# Mutating a minibinder against a bacterial tRNA methyltransferase

The target was bacterial tRNA (cytidine(34)-2'-O)-methyltransferase.

Target sequence: MAFKIVLVEPQIPPNTGNIGRLCIATKSELHLVEPLGFDITEKAVRRAGLDYWKHINLTIHPSYAAFREAVGADARLFFFTKFATTTLYETKFQKDDYLVFGKETTGLPPEVHANEPKDRLLRVPMPGQDIVRSLNLAGTAHVAIYEALRQTEFNA

Starting binder sequence: GVEDLTADGKRLYRYGKRILALVRIQADDLEKNRKHLRDFARYAAKQIRAGRVSREEFAAIIRLLL

All structures and outcomes described here were computed, not measured in an experiment.

## 1. K35Y

In the starting design, which served as the first reference, binder K35 on helix 2 hydrogen-bonded to target T59. Incorporating K35Y was predicted to reduce affinity, so the mutation was not kept.

The tyrosine found no lasting contact, and binder K32 traded its bonds to the backbone of target K54 and I56 for a bond to N57. A flexible lysine probably reached T59 more easily than a rigid ring could.

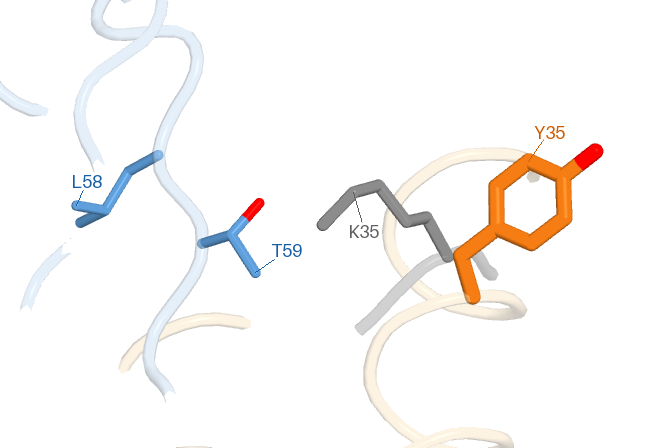
K35Y near target L58 and T59, with the old side chain in gray, the new one in orange and target residues in blue. These views use one predicted model apiece and draw its polar contacts as dashes; the discussion ignores those that don't recur across predictions.

## 2. Y15L+A21W

On binder helix 1, Y15 lay against target I60 and P62 and hydrogen-bonded to the I60 backbone, while A21 touched target I40 and T41. The predicted change in binding for Y15L+A21W was a large decrease, and the reference stayed.

The leucine retained only P62, the tryptophan added target R46 and W53, and binder K32 lost its backbone bonds. The extra bulk apparently did not make up for these losses and may have contributed to them.

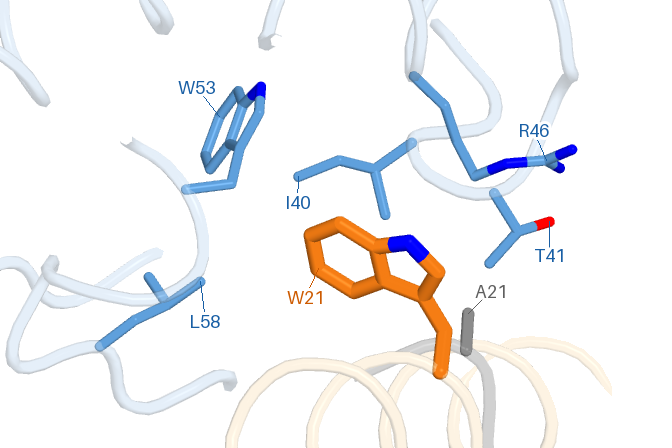
A21W with target I40, T41, R46, W53 and L58.

## 3. K32R

Binder K32, on helix 2, hydrogen-bonded to the backbone of target K54 and I56. Carrying K32R, the modelled complex appeared less stable than the reference, so lysine remained.

Arginine bonded only to I56. Binder I25 gained contact with target V45, but binder Y15 lost its bond to target I60. Since the charge was unchanged, the larger end group may have fitted this loop differently.

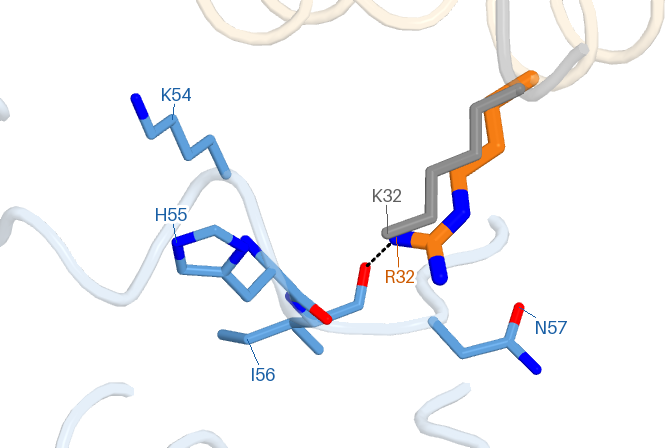
K32R beside target K54, H55, I56 and N57.

## 4. R24H+K35Y

Binder R24 on helix 1 had no persistent target contact, whereas K35 bonded to target T59. When R24H+K35Y was applied, predicted binding went down sharply, and the pair was dropped.

Neither new residue engaged the target, and backbone bonds from binder Y15 to target I60 and from binder K32 to target K54 disappeared. The drop exceeded that of K35Y alone, suggesting that R24H added a cost, perhaps by removing positive charge.

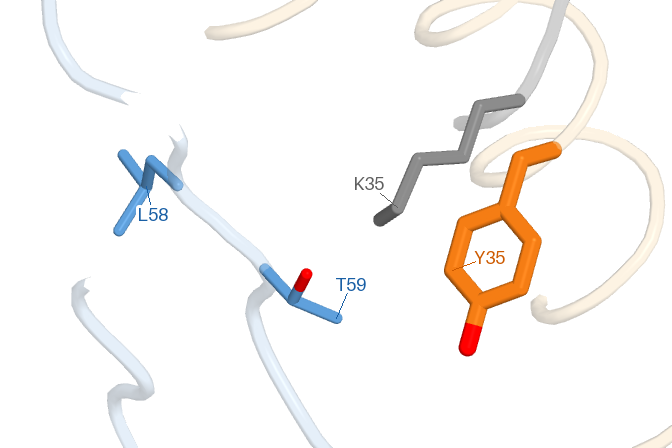
K35Y in the double mutant, with target L58 and T59.

## 5. I25L+Q26Y

Late in binder helix 1, I25 rested against target T41, E42 and W53, and Q26 against target K54. Once I25L+Q26Y was made, the predicted interaction was about as strong as in the reference, which was retained.

The leucine touched only W53, while the tyrosine kept K54 and bonded to the W53 backbone. Lost packing and a new hydrogen bond may have offset each other.

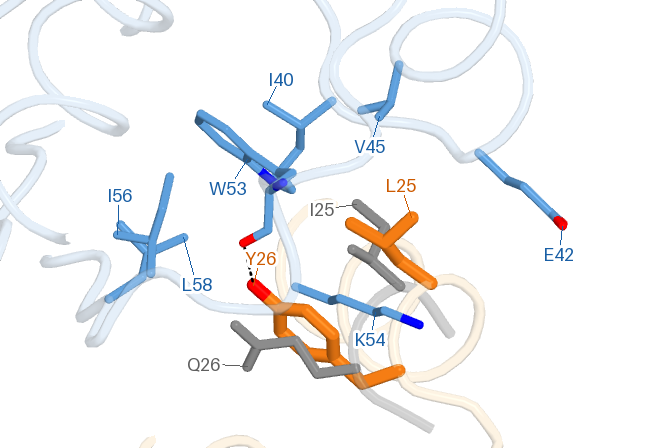
I25L+Q26Y among target I40, E42, V45, W53, K54, I56 and L58.

## 6. Q26Y+D39T

Binder Q26 contacted target K54, and binder D39 on helix 2 just grazed target T59. The computed binding outlook for Q26Y+D39T was negative, and neither mutation was adopted.

The tyrosine kept K54 and bonded to the target I56 backbone, which binder K32 released, while the threonine had no regular partner. Binder Y15 gained target H61, and binder R14 lost its packing against target E34. Because Q26Y had been tolerated alongside I25L, D39T was a plausible cause, though an unproven one.

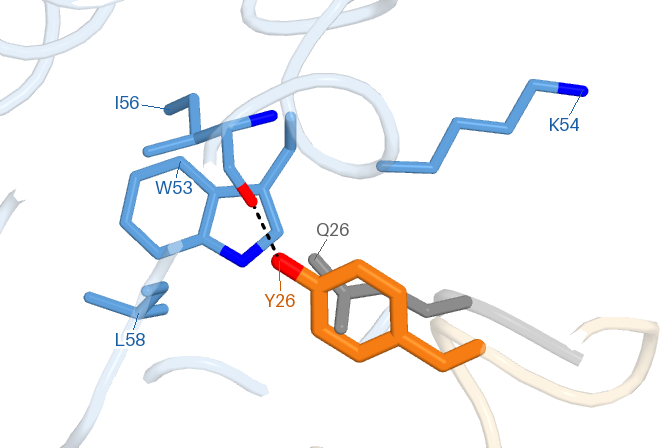
Q26Y with target W53, K54, I56 and L58.

## 7. R11G+Y43R

Binder R11 on helix 1 and Y43 on helix 2 both leaned on target P62, and Y43 also met target A66. Incorporating R11G+Y43R was predicted to reduce affinity greatly, leaving the reference in place.

The mutant could not be placed reliably on the target. Glycine removes a side chain and tends to weaken helices, and arginine puts a charge where a ring had been, so either could have disrupted packing around P62.

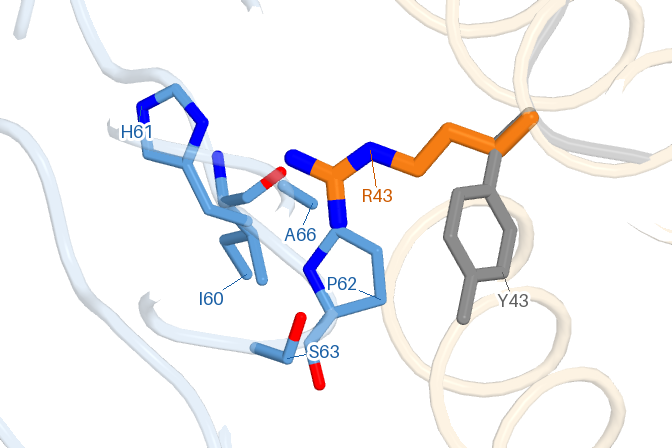
Y43R laid onto the reference pose, with target I60, H61, P62, S63 and A66.

## 8. R14L+R18Y

On helix 1, binder R14 touched target E34 and P35 and formed a salt bridge with E34. Binder R18 contacted target E34, L36, I40 and I60, formed salt bridges with target E34 and D39, and bonded to the F38 backbone. For R14L+R18Y, the computed change in binding was a steep decrease, and the pair was discarded.

No dependable binding pose emerged. Removing both positive charges beside the acidic E34 was a likely reason, although the two mutations could not be judged separately.

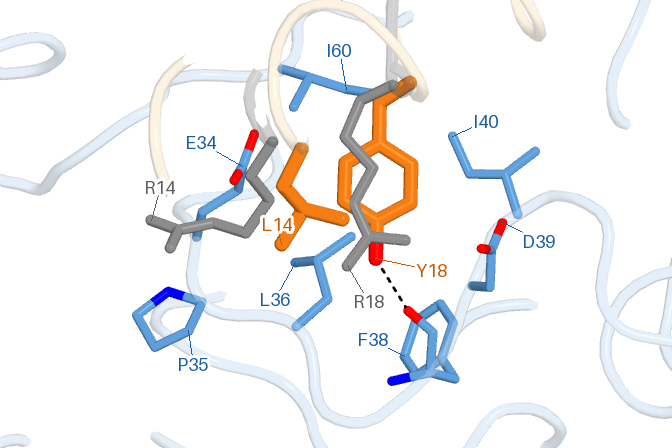
R14L+R18Y with target E34, P35, L36, F38, D39, I40 and I60.

## 9. A21V+L22F

Binder A21 sat against target I40 and T41, and its helix 1 neighbor L22 against target strand residues L58 and I60. Carrying A21V+L22F, the modelled complex appeared far less stable than the reference, so both mutations were set aside.

The binder's position became uncertain. Both side chains stayed hydrophobic but grew, which suggested limited room where this helix met the target.

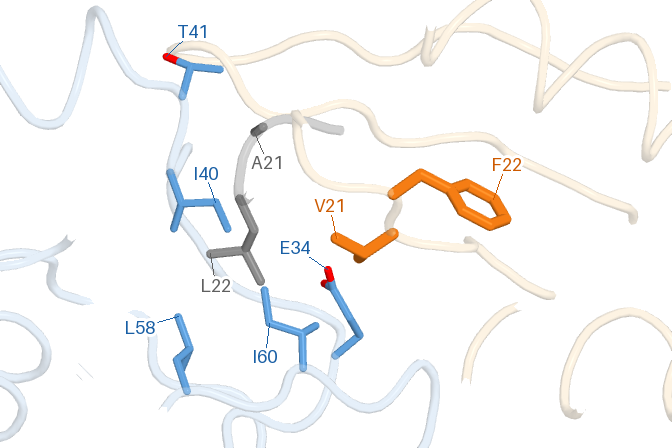
A21V+L22F superimposed on the reference pose, with target E34, I40, T41, L58 and I60.

## 10. R14M+K32E

Binder R14 paired with target E34 and touched P35, while binder K32 bonded to the backbone of target K54 and I56. With R14M+K32E applied, predicted binding fell steeply, and the reference stood.

The modelled arrangement was too uncertain to assign contacts. Methionine cannot form a salt bridge, and glutamate cannot donate hydrogen bonds to backbone carbonyls, so both mutations may have contributed.

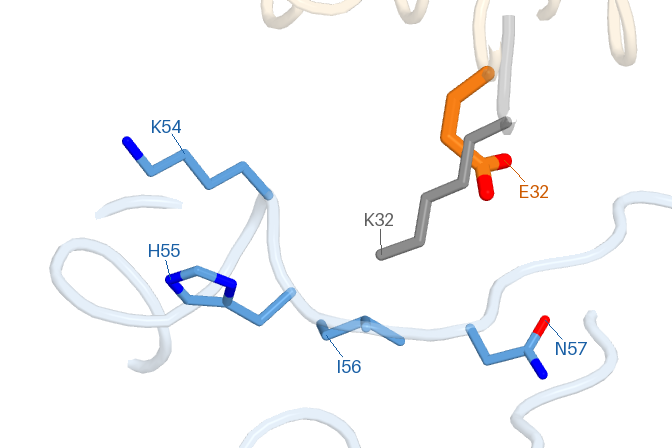
K32E beside target K54, H55, I56 and N57.

## 11. D8S+R24E

Neither D8 nor R24, both on binder helix 1, touched the target consistently. Once D8S+R24E was made, the predicted interaction was weakened, and the pair was not kept.

The new residues also lacked stable contacts, and binder Q26 gained a bond to the target W53 backbone, so the contacts did not explain the loss. Repulsion between binder E24 and target E42 was one possibility.

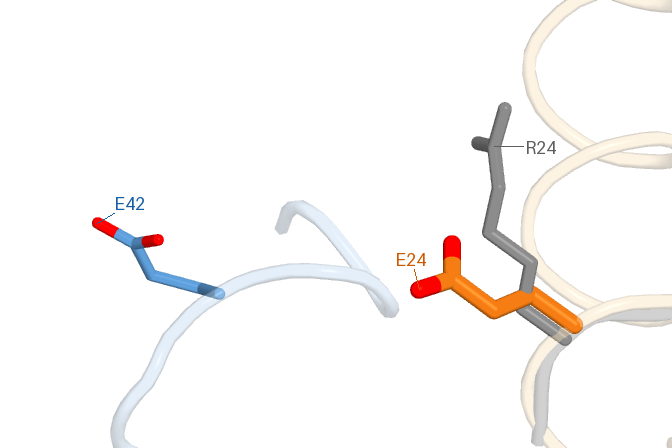
R24E with target E42.

## 12. Y43V

The ring of binder Y43 covered target P62 and A66. The computed binding outlook for Y43V was strongly negative, so tyrosine stayed.

This mutation alone left the binder without a well-defined pose. Aromatic rings pack well against proline, and valine was probably too short to do the same, besides being less suited to a helix.

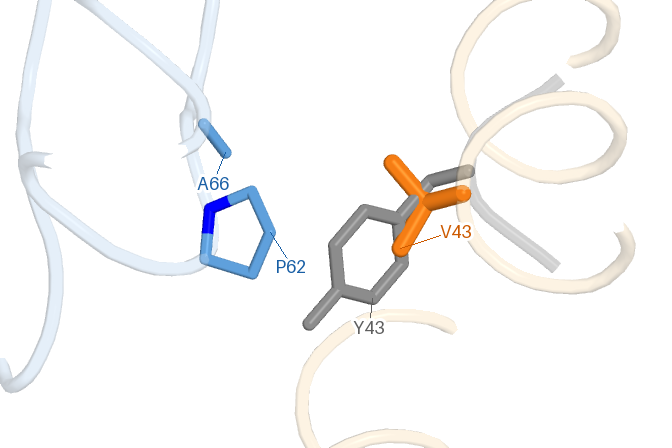
Y43V with target P62 and A66.

## 13. R18K+I25T

Binder R18 engaged target E34, L36, F38, D39, I40 and I60, while binder I25 met target T41, E42 and W53. Incorporating R18K+I25T was predicted to reduce affinity severely, and neither was carried forward.

No trustworthy pose was found, even though lysine preserved the charge. The cause could have been lysine's different hydrogen-bonding geometry, the smaller and more polar threonine beside W53, or both.

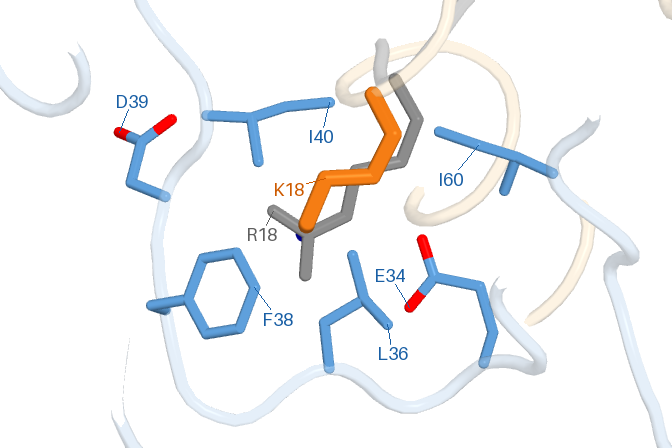
R18K with target E34, L36, F38, D39, I40 and I60.

## 14. Y15L+Q26F

Binder Y15 contacted target I60 and P62 and bonded to the I60 backbone, and binder Q26 touched target K54. The expected change in binding for Y15L+Q26F was a decrease, so the reference was unchanged.

The leucine kept only its packing against I60, while the phenylalanine touched target W53 and K54. Binder R18, L22 and I25 lost packing against target E34, I60 and W53, respectively. Both mutants containing Y15L fared poorly, consistent with a role for the tyrosine's ring and hydroxyl, though neither isolated it.

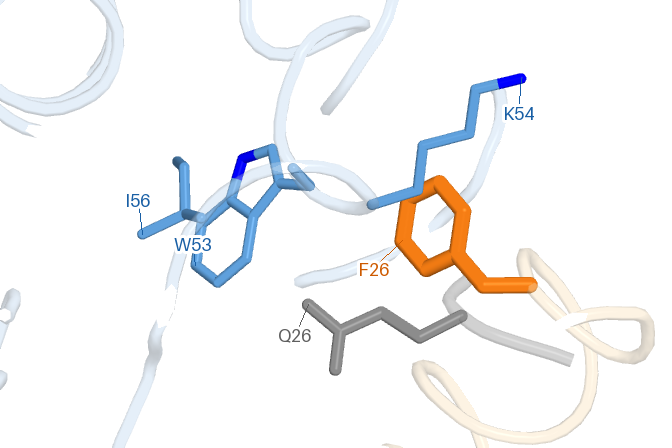
Q26F with target W53, K54 and I56.

## 15. K32L

Binder K32 offered hydrogen bonds to the target backbone at K54 and I56. Carrying K32L, the predicted complex appeared less stable than the reference, and the mutation was dropped.

Leucine made no lasting contact. Its nonpolar side chain presumably had little to offer the polar backbone there.

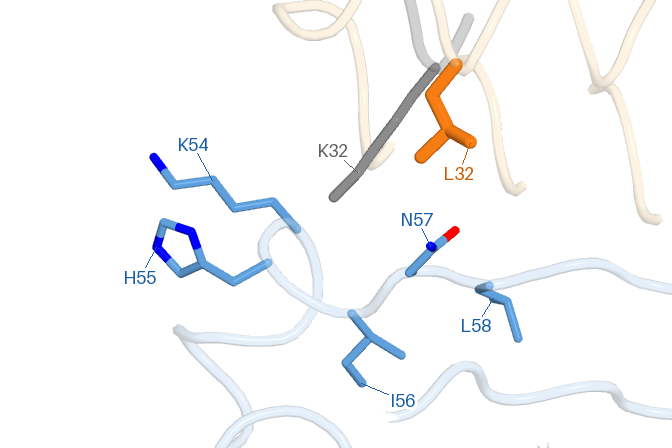
K32L beside target K54, H55, I56, N57 and L58.

## 16. L30P+V53I

Binder L30 in helix 2 and V53 in a loop had no regular contact with the target. When L30P+V53I was applied, predicted binding went up, and this mutant became the reference.

Neither new residue engaged the target. Binder Q26 gained a bond to the target W53 backbone, while binder R18 lost its salt bridge to target D39 and binder K32 lost its backbone bonds. These contacts did not readily explain the gain. Proline near the start of the helix, or the larger isoleucine, may have adjusted the binder's own fold.

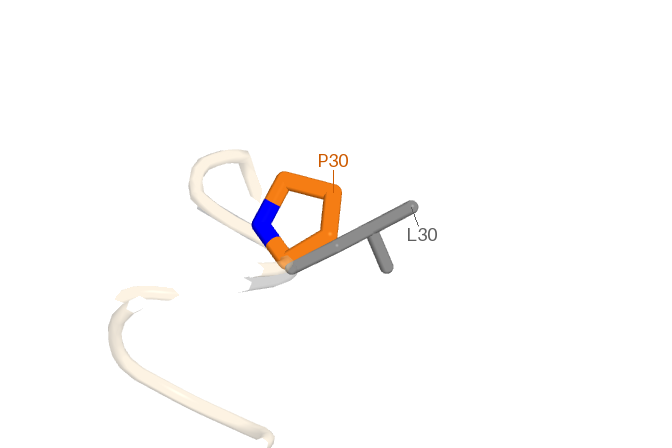
L30P, with no target residue close enough to be drawn.

## 17. R18S

In the new reference, binder R18 lay against target E34, L36 and I60, with a salt bridge to E34 and a bond to the F38 backbone. Once R18S was made, the predicted interaction was strengthened, and R18S joined L30P+V53I in the reference.

Serine hydrogen-bonded to E34 and still touched I60. Binder R14 gained packing against target P35 and a bond to the target P62 backbone. A small polar residue may have let the helix settle better while R14 supplied the charge. The earlier losses with the bulkier R18Y and R18K, each paired with another mutation, had therefore not shown that arginine was required.

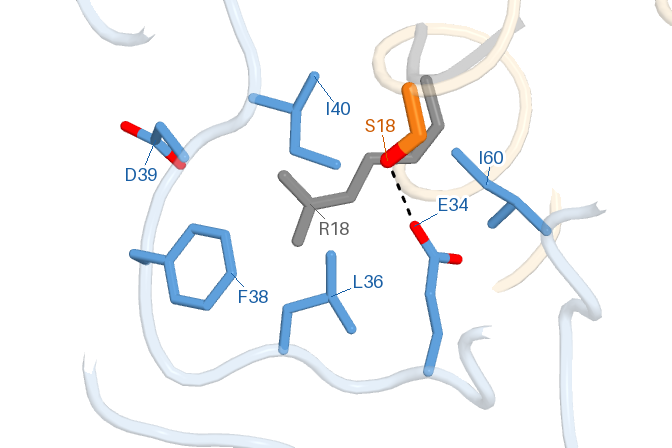
R18S with target E34, L36, F38, D39, I40 and I60.

## 18. Y15W+D39N

Binder Y15 now spanned target I60, H61 and P62 and bonded to the I60 backbone, while binder D39 brushed target T59. The computed binding outlook for Y15W+D39N was negative, and the pair was not adopted.

Tryptophan kept the tyrosine's contacts and added target E34, but asparagine found no partner. Binder K32 regained its bond to target I56, while binder R14 and K35 lost theirs to target P62 and T59, respectively. The larger ring may have displaced R14, or binder D39 may have been holding K35 in position.

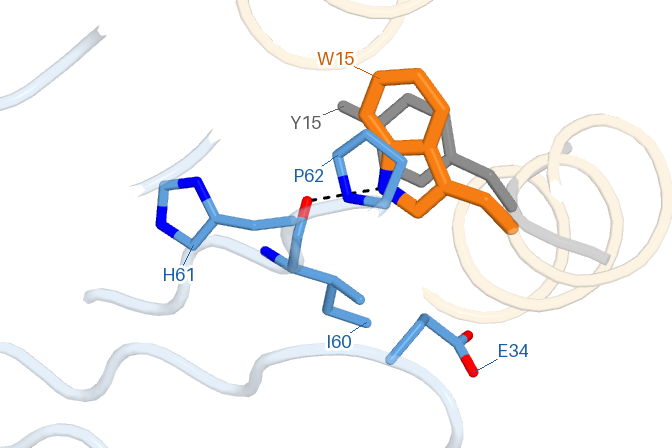
Y15W with target E34, I60, H61 and P62.

## The best design and what the target favored

The best design was mutant 17, carrying R18S+L30P+V53I. It was predicted to bind far better than the starting design, with a confidently modelled interface.

Final binder sequence: GVEDLTADGKRLYRYGKSILALVRIQADDPEKNRKHLRDFARYAAKQIRAGRISREEFAAIIRLLL

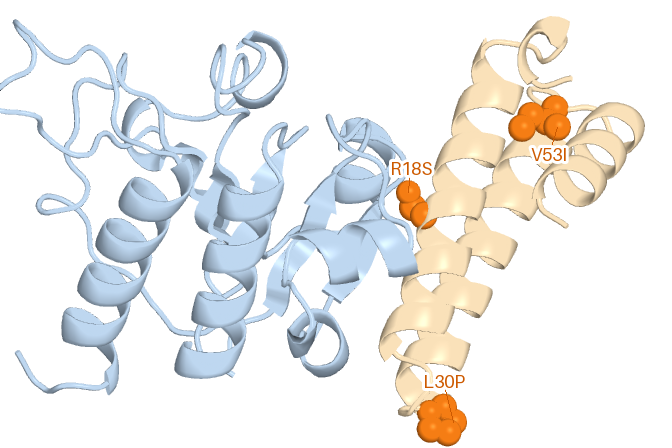
The final complex, with the target in pale blue, the binder in pale orange and side chains that differ from the start as orange spheres.

Binder helix 1 carried most of the interface. Facing target E34, the predictions favored a positive R14 with a small polar S18. Along the target stretch from L58 to P62, they favored binder Y15, an aromatic residue able to bond to the backbone, and the aliphatic L22. A small A21 fitted against target I40 and T41, and a hydrophobic I25 against target I40, E42, V45 and W53. Binder R24 also touched E42, and the polar Q26 bonded to the backbone of target W53 and I56. Apart from S18, these preferences rested on paired mutations and were less certain.

On helix 2, the predictions favored an aromatic Y43, which joined binder R11 against target P62, and a flexible hydrogen-bond donor, K35, at target T59. Binder K46 formed a salt bridge with target E69 but was never varied. Lysine was the preferred residue at binder position 32, although its bonds were absent from the final interface. Away from the target, binder P30 and I53 were favored as a pair.

The predictions argued against replacing binder Y43, K35 or K32 with the residues tried. More tentatively, they disfavored replacing Y15 or D39, enlarging A21 and L22 together, and removing the positive charge of R14 or R24.